The target is a thioredoxin family protein from Bacteroidota.

Target sequence: MNWNTYISLFEDIIAKKNTATPYDNENFVNYVSLNLTRQNRWFKRGVILDELKEEIEKISEPQEWILISEPWCGDAAHSTPFIYMASQLNDKIDFRVNLRDGNDSLIDQYLTNGTSKSIPILVVRDKDGNDLFVWGPRPKKAQTLLLQHKEDETKSNEDKKIEFQAWYNKNKGVDLQMELLEKLRSLR

Starting binder: NSSSSEETIEERMFLAELIADVLADLEEGENAEKAYQQALKLARKLGNDRAIKRLKDFRKENQ

Computed backbone of the complex, before any changes:
Amino acid sequence: MNWNTYISLFEDIIAKKNTATPYDNENFVNYVSLNLTRQNRWFKRGVILDELKEEIEKISEPQEWILISEPWCGDAAHSTPFIYMASQLNDKIDFRVNLRDGNDSLIDQYLTNGTSKSIPILVVRDKDGNDLFVWGPRPKKAQTLLLQHKEDETKSNEDKKIEFQAWYNKNKGVDLQMELLEKLRSLR
Amino acid sequence: NSSSSEETIEERMFLAELIADVLADLEEGENAEKAYQQALKLARKLGNDRAIKRLKDFRKENQ
């Protein structure tokens, strides 16, 4: 689906116009509300790095950027705004969202560690539909923090959640953009 | 997702806190206050004194 359709899905869930599972569960509706607000914050306050902008502007052949995600995914709410803003810097890039739990889901082709349906996953393809690279589900440092929290028995789950969100808020999409920049540079 | 009543309430409290934080950063003070009050209401329902203290401290910092 295109970006406008994806945002309309957020709005329909929040307005309770879409109550299909899992959105018959109020907690999932609240995640979608948080994530829409969180995405709007990054559209307002987020900064695309000059090096990433320059690299994207050099793209001369059509690319398809496919984000495998869901409106309820918290990691995606921190990453999607930067991926979308980056994709809009060059008209050679076509951006779309693929729902992980949708009928046409691609997620089974992009399992994390061969087993997990972790999201978000960015699939970047050339004009012929060949994969150029895959990114996700998290920046390396966010993944390291998640693993450290998994092993830490001295912190409450509440404290771990607060620290994880603080990491994203402080990082401001920088690590994601540097990782995308590395991927794009490796194509040349 | 967990269907446990206590886990559900804790999740809703945490989400309301996160919404309040983002809205305060966006300078939407009225909406931030509504989300803060919802988080505090749920923290009290849970008897979560650490969350109550944290939410009160957050409110003071954003006034």
């Amino acid at each position: 689906m295109n970006w406008n359709t994806y945002i309309s899905l957020f709005e329909d869930i929040i307005a309770k116009k879409n109550t299909a599972t899992p959105y018959d569960n109020e907690n999932f509706v609240n995640y979608v509300s948080l994530n829409l607000t969180r995405q709007n914050r990054w559209f307002k306050r987020g900064v695309i790095l000059d090096e990433l902008k320059e690299e994207i502007e050099k793209i001369s052949e059509p690319q398809e950027w496919i984000l495998i995600s869901e409106p309820w995914c918290g990691d995606a709410a921190h990453s999607t705004p930067f991926i979308y803003m980056a994709s809009q810097l060059n008209d050679k890039i076509d951006f779309r969202v693929n729902l992980r739990d949708g009928n046409d889901s691609l997620i089974d082709q992009y399992l994390t560690n061969g087993t997990s349906k972790s999201i978000p996953i960015l699939v970047v393809r050339d004009k012929d539909g060949n994969d150029l690279f895959v990114w996700g589900p998290r920046p390396k440092k966010a993944q390291t923090l998640l693993l450290q929290h998994k092993e830490d028995e001295t912190k409450s789950n509440e404290d771990k959640k607060i620290e994880f969100q603080a990491w994203y808020n402080k990082n401001k999409g920088v690590d994601l953009q540097m990782e995308l920049l590395e991927k794009l540079r490796s194509l040349r | 997702n967990s269907s446990s009543s206590e886990e559900t309430i804790e999740e809703r409290m945490f989400l309301a806190e996160l919404i309040a934080d983002v809205l305060a950063d966006l300078e939407e003070g009225e909406n931030a206050e509504k989300a803060y009050q919802q988080a505090l209401k749920l923290a009290r329902k849970l008897g979560n004194d650490r969350a109550i203290k944290r939410l009160k401290d957050f409110r003071k910092e954003n006034q």

Every structure and every change in binding described here comes from computer prediction, with no lab measurement behind it.

D21Y and A51K, made together on the starting binder, give a poorer predicted binder. The first swap replaces an acid in helix 1 with an aromatic ring, and the second puts a long, positive side chain in helix 3. Neither the starting design nor this variant can be placed on the target with confidence, so there are no reliable contacts to compare, and the loss can't be assigned to either swap. The starting design remains the parent, meaning the best design so far and the one the next variant is built on.

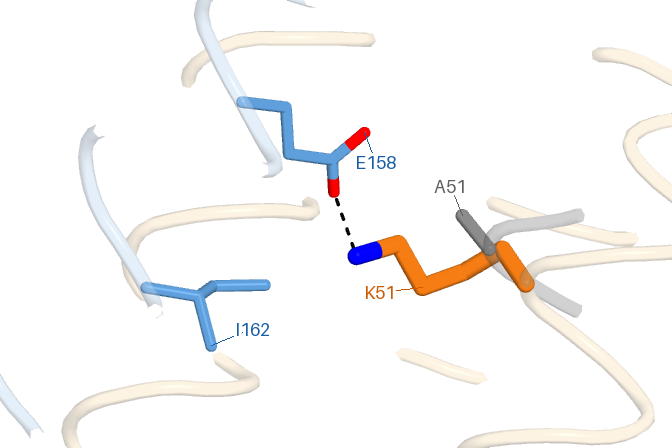
A51K near the target's Glu158 and Ile162, with the old side chain in gray, the new one in orange and target residues in blue. Each close-up shows one of several predicted models, with close polar atoms joined by dashes; the discussion ignores those that don't recur across predictions.

V22D is computed to be unfavorable. It trades a small hydrophobic side chain in helix 1 for a charged one. Aspartate is costly to bury and is a weak helix former, and either could matter, but the binding mode is uncertain both before and after. Val22 stays.

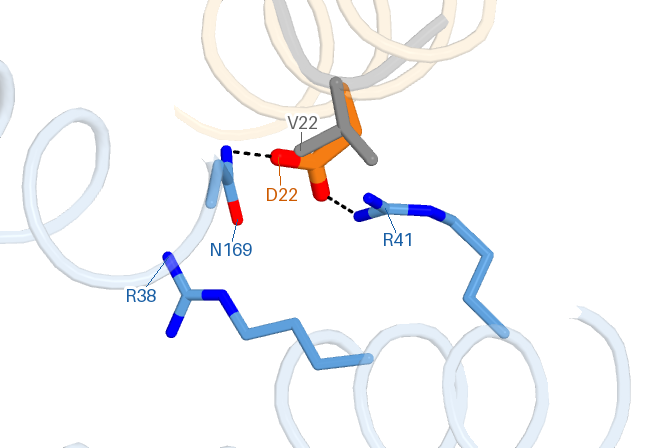
V22D with the target's Arg38, Arg41 and Asn169, the old binder overlaid on the new pose.

A16F leaves predicted binding about where it was. A phenyl ring adds a lot of hydrophobic surface to helix 1, yet the binder still has no well-defined place on the target. The swap is not kept.

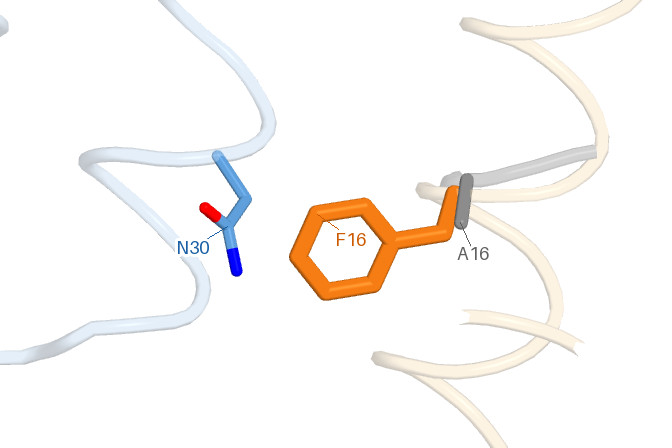
A16F beside the target's Asn30.

Pairing D25W with L26Q is a predicted loss. Near the end of helix 1, an acid becomes a bulky aromatic and its hydrophobic neighbor becomes polar. With two swaps at once and no dependable pose, I can't say which is responsible. Both are dropped.

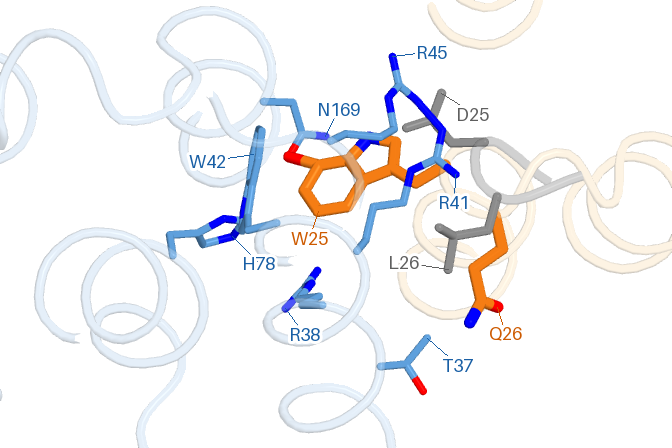
D25W and L26Q with the target's Thr37, Arg38, Arg41, Trp42, Arg45, His78 and Asn169.

L18A is predicted to be harmless, though no improvement. It cuts a helix 1 leucine back to a methyl group, which would normally test whether that leucine matters. Here it says little, because the parent has no settled interface to lose. The parent is unchanged.

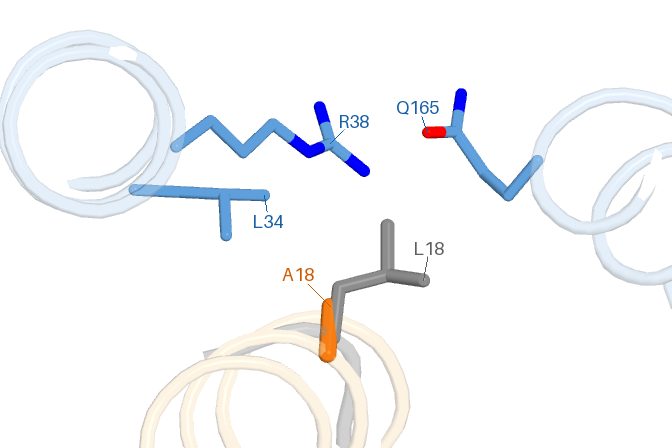
L18A near the target's Leu34, Arg38 and Gln165.

With E11A, the design is a poorer predicted binder. The swap removes a negative charge and a hydrogen bond acceptor from helix 1. Alanine suits helices well, so the loss may reflect something the glutamate offers, but the placement is too uncertain to identify a partner. Glu11 is retained.

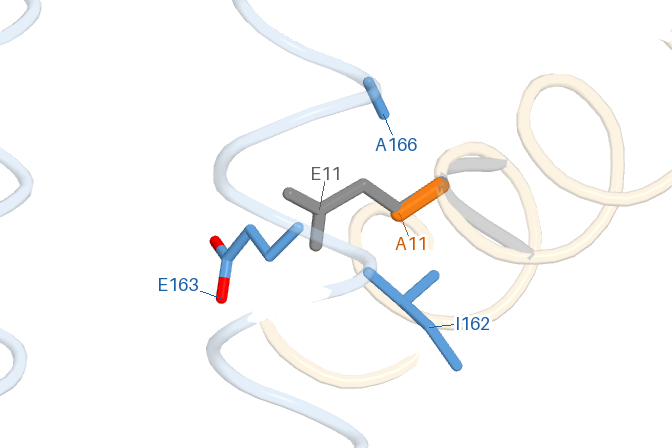
E11A with the target's Ile162, Glu163 and Ala166, the old binder superimposed on the new pose.

E11M plus L15A is predicted to be harmful. Methionine keeps a long side chain at position 11 without the charge, while alanine removes hydrophobic bulk one helical turn along. Both variants lacking Glu11 have now fared worse, which hints that the acid is useful, although L15A could account for this result. The docking is still unresolved, and neither swap goes forward.

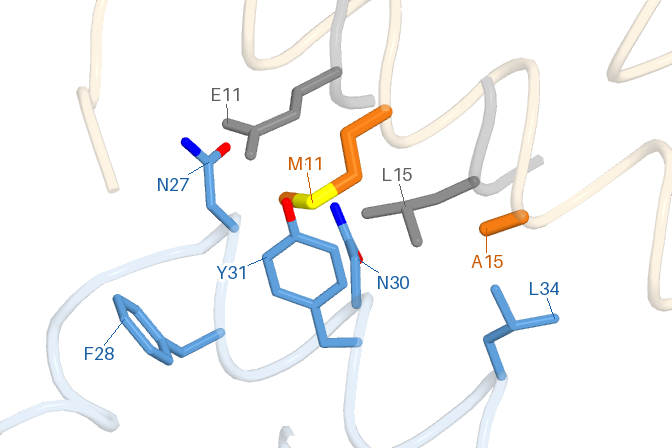
E11M and L15A alongside the target's Asn27, Phe28, Asn30, Tyr31 and Leu34.

The combination of F14E and V22S is computed to be unfavorable. Two hydrophobic side chains in helix 1 become charged or polar. A loss of nonpolar surface would fit both this result and V22D, but these swaps aren't separated and there are no trustworthy contacts to check the idea against. The parent stays as it is.

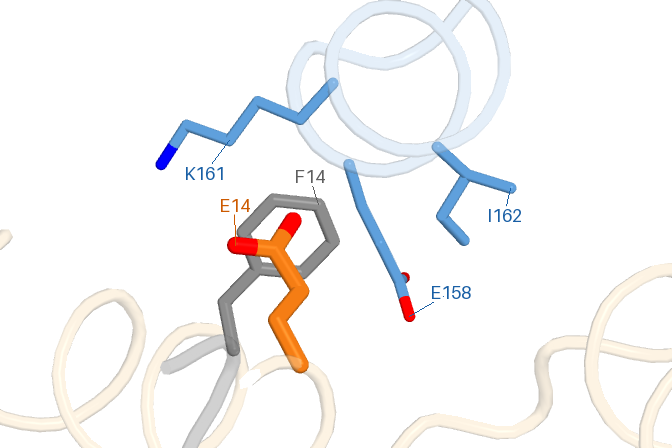
F14E near the target's Glu158, Lys161 and Ile162.

N1F makes no real difference to predicted binding. It puts an aromatic ring at the tip of the binder's N-terminal loop, where the chain is probably too mobile to make a good anchor. The pose remains uncertain, and the swap is left out.

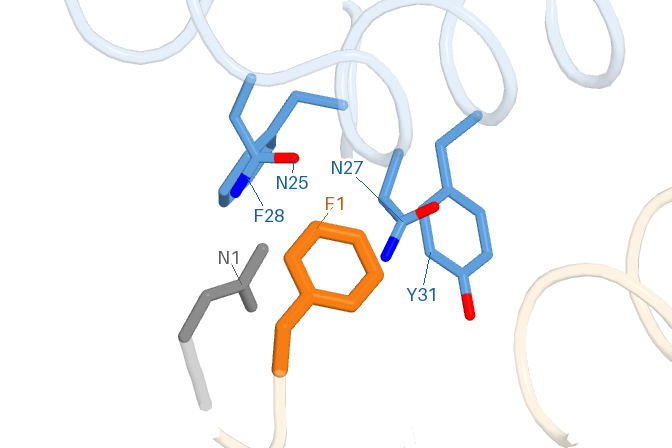
N1F with the target's Asn25, Asn27, Phe28 and Tyr31.

I19Q is a large predicted gain. With Ile19 the binder had no convincing pose, whereas now helix 1 has a defined position against the target. Gln19 hydrogen bonds to the target's Ser33 and Thr37 and packs against Leu34, all on one target helix.

Ser33 and Thr37 are a turn apart, and each carries a hydroxyl. Isoleucine can't hydrogen bond to them, while glutamine has an amide that can both donate and accept, on a stem that can still lie against a leucine. Since hydrogen bonds need a particular geometry, they plausibly help fix the register of the two helices. This variant becomes the parent.

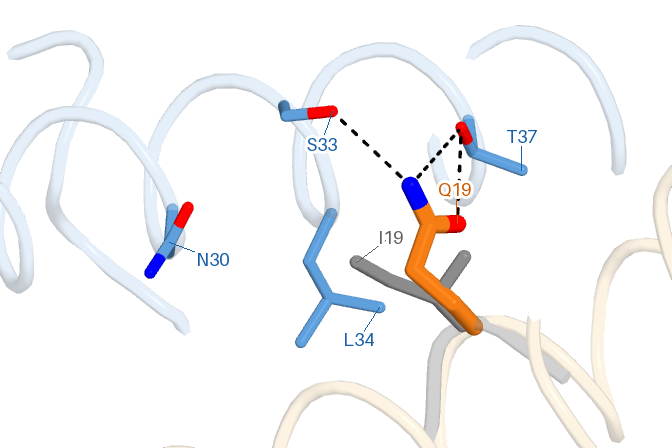
I19Q with the target's Asn30, Ser33, Leu34 and Thr37.

D25Y, made on that new parent, gives a far poorer predicted binder. The binder's Asp25 packs against the target's Arg41 and forms a salt bridge with it, and there is also a backbone hydrogen bond with the target's Arg45. With tyrosine here, the binder as a whole no longer docks confidently.

The likely reading is that this positive patch needs a compact, negative partner. Tyrosine can stack on arginine, but it can't balance the charge and it takes much more room. The earlier loss with D25W is consistent with that, though it came together with L26Q. Asp25 stays.

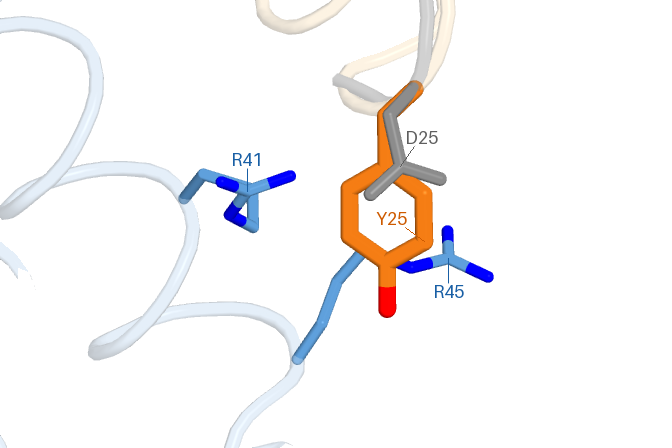
D25Y with the target's Arg41 and Arg45, the variant overlaid on the parent's pose.

Together, T8F and L15I are predicted to be helpful. Early in helix 1, Thr8 only grazes the target's Asn27, while Phe8 packs against it. Leu15 lies against the target's Asn30 and Tyr31, and Ile15 keeps those contacts while also reaching Asn27 and Leu34. Elsewhere, the binder's Glu11 gains packing on Asn27, and its Leu26 loses a backbone hydrogen bond with the target's Lys44.

This end of the helix seems to sit more snugly. Isoleucine branches closer to the backbone than leucine, which may suit the surface around Tyr31 and Leu34, and a phenyl ring covers more area than threonine. The variant doesn't show which swap matters more, and both go into the new parent.

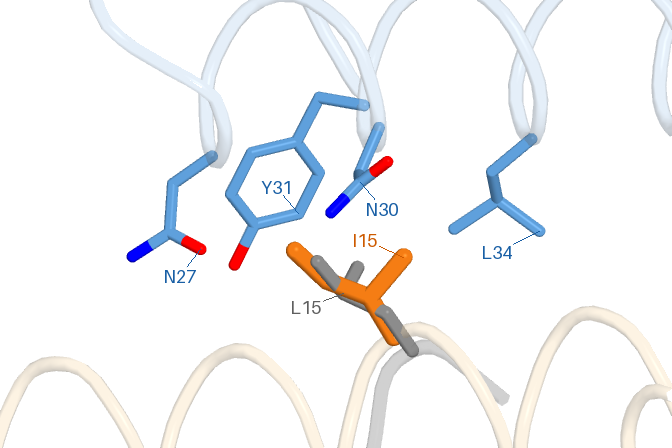
L15I among the target's Asn27, Asn30, Tyr31 and Leu34.

L18Q yields a better predicted binder. Leu18 in helix 1 packs on the target's Leu34 and Gln165, and Gln18 does the same, so its own contacts don't explain the gain. The differences are elsewhere: the binder's Phe14 now packs on the target's Ile162, and Gln19 adds a hydrogen bond to the backbone of Ser33. In helix 3, the binder's Arg54 gives up its packing on the target's Glu158.

One possibility is that a flexible, polar side chain suits this partly polar spot and lets the helix settle a little differently. L18A also did no predicted harm, albeit in a poorly defined complex, so leucine's hydrophobic bulk doesn't seem necessary. Gln18 is carried forward.

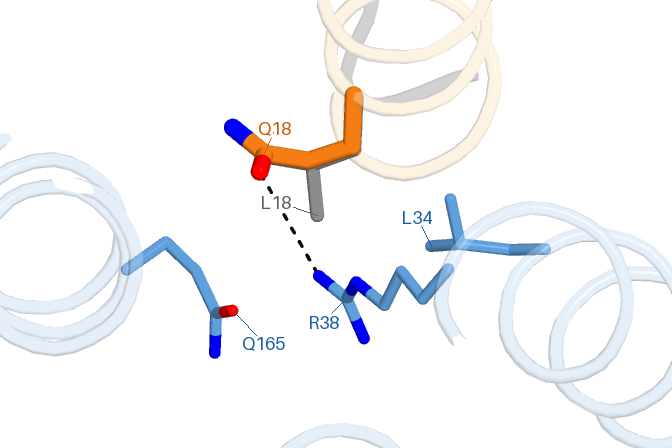
L18Q with the target's Leu34, Arg38 and Gln165.

L26Y is computed to be unfavorable. At the end of helix 1, Leu26 rests on the target's Arg41 and Lys44, whose long carbon stems offer a nonpolar surface. Tyr26 keeps both and extends to Asn40 and Arg45, so touching more of the target doesn't guarantee a better prediction. The contacts give no clear reason for the loss, though the ring might crowd the arginines that the neighboring Asp25 interacts with. The parent keeps Leu26.

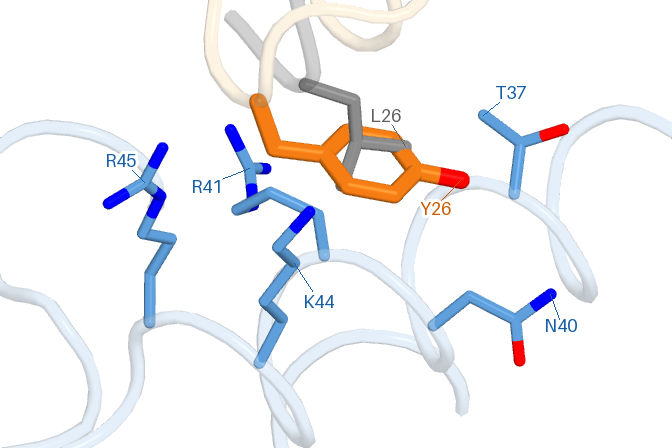
L26Y with the target's Thr37, Asn40, Arg41, Lys44 and Arg45.

E28D with R50K is neutral for predicted binding. The binder's position 28 is in a loop and makes no consistent contact with the target as either acid. In helix 3, Arg50 forms a salt bridge with the target's Asp159, and Lys50 preserves it. Both swaps conserve charge, which probably explains why so little changes. Neither is adopted.

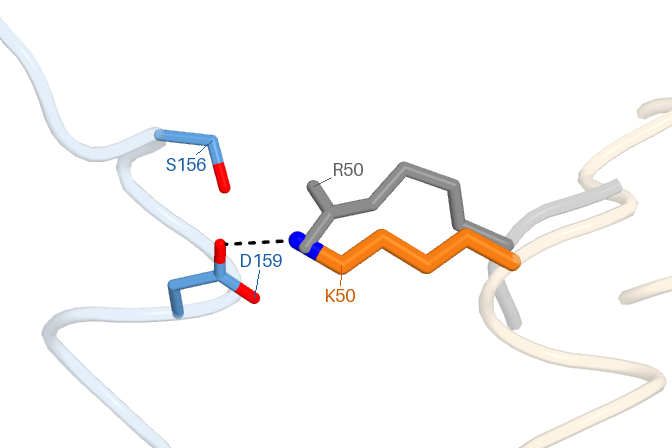
R50K near the target's Ser156 and Asp159.

F8L is predicted to be harmless, with no gain either. Phe8 packs against the target's Asn27, while the smaller leucine only brushes it. That contact therefore seems to count for little. This hints that L15I drove the earlier joint gain, but leucine isn't the original threonine, and L15I is never tested alone. The parent keeps Phe8.

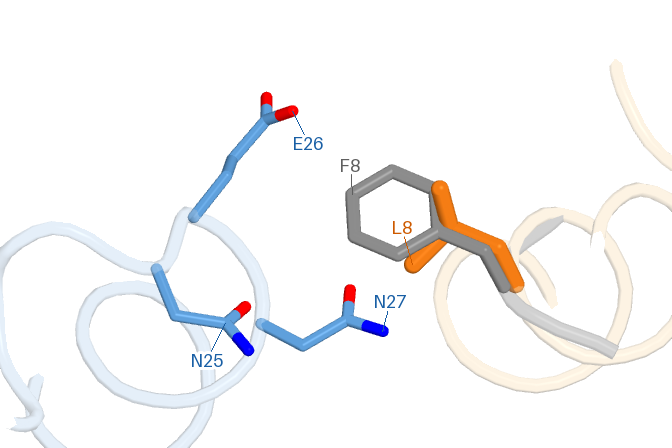
F8L beside the target's Asn25, Glu26 and Asn27.

The best design overall carries T8F, L15I, L18Q and I19Q. It is a far better predicted binder than the starting design, and its interface is modelled with confidence.

Final binder: NSSSSEEFIEERMFIAEQQADVLADLEEGENAEKAYQQALKLARKLGNDRAIKRLKDFRKENQ

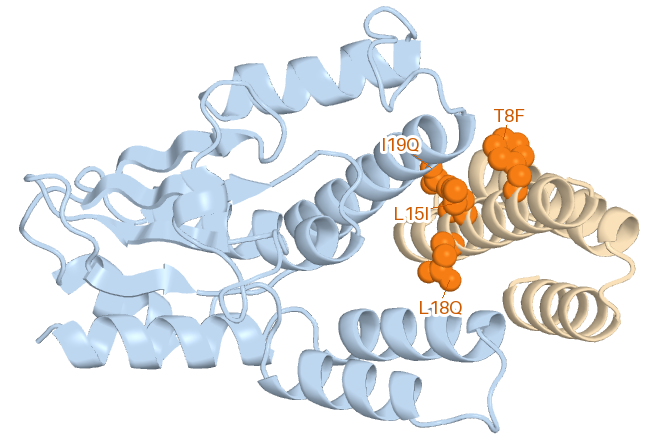
The whole final complex, with the target in pale blue, the binder in pale orange and the side chains that differ from the start as orange spheres.

For this target, the predictions favor a binder helix laid along the helical face from Asn27 to Arg45, with additional contacts from Glu158 to Gln165. The best-supported features are glutamine at binder position 19, hydrogen bonding to the target's Ser33 and Thr37, and aspartate at 25, pairing with its Arg41 and Arg45. Glutamine is also preferred over leucine at binder position 18, beside the target's Leu34 and Gln165.

Hydrophobic binder side chains supply the packing around those polar residues. Phe14 lies on the target's Lys161 and Ile162, Ile15 on Asn30, Tyr31 and Leu34, Val22 on Thr37, Arg38 and Arg41, Leu23 on Thr37, and Leu26 on Arg41 and Lys44. Binder position 8 accepts either phenylalanine or leucine.

Complementary charges complete the modelled interface, although they are less thoroughly tested. The binder's Glu11 pairs with the target's Lys161 and hydrogen bonds to Tyr31, and the binder's Glu27 pairs with Arg45. The target's Glu158 is met by the binder's Arg54 and Asn48, and its Asp159 by either arginine or lysine at binder position 50.

Above all, the predictions argue against replacing the binder's Asp25 with an aromatic residue, and they also disfavor tyrosine in place of Leu26. More tentatively, since those variants had no reliable pose, they advise against removing the charge of Glu11 or making Val22 polar.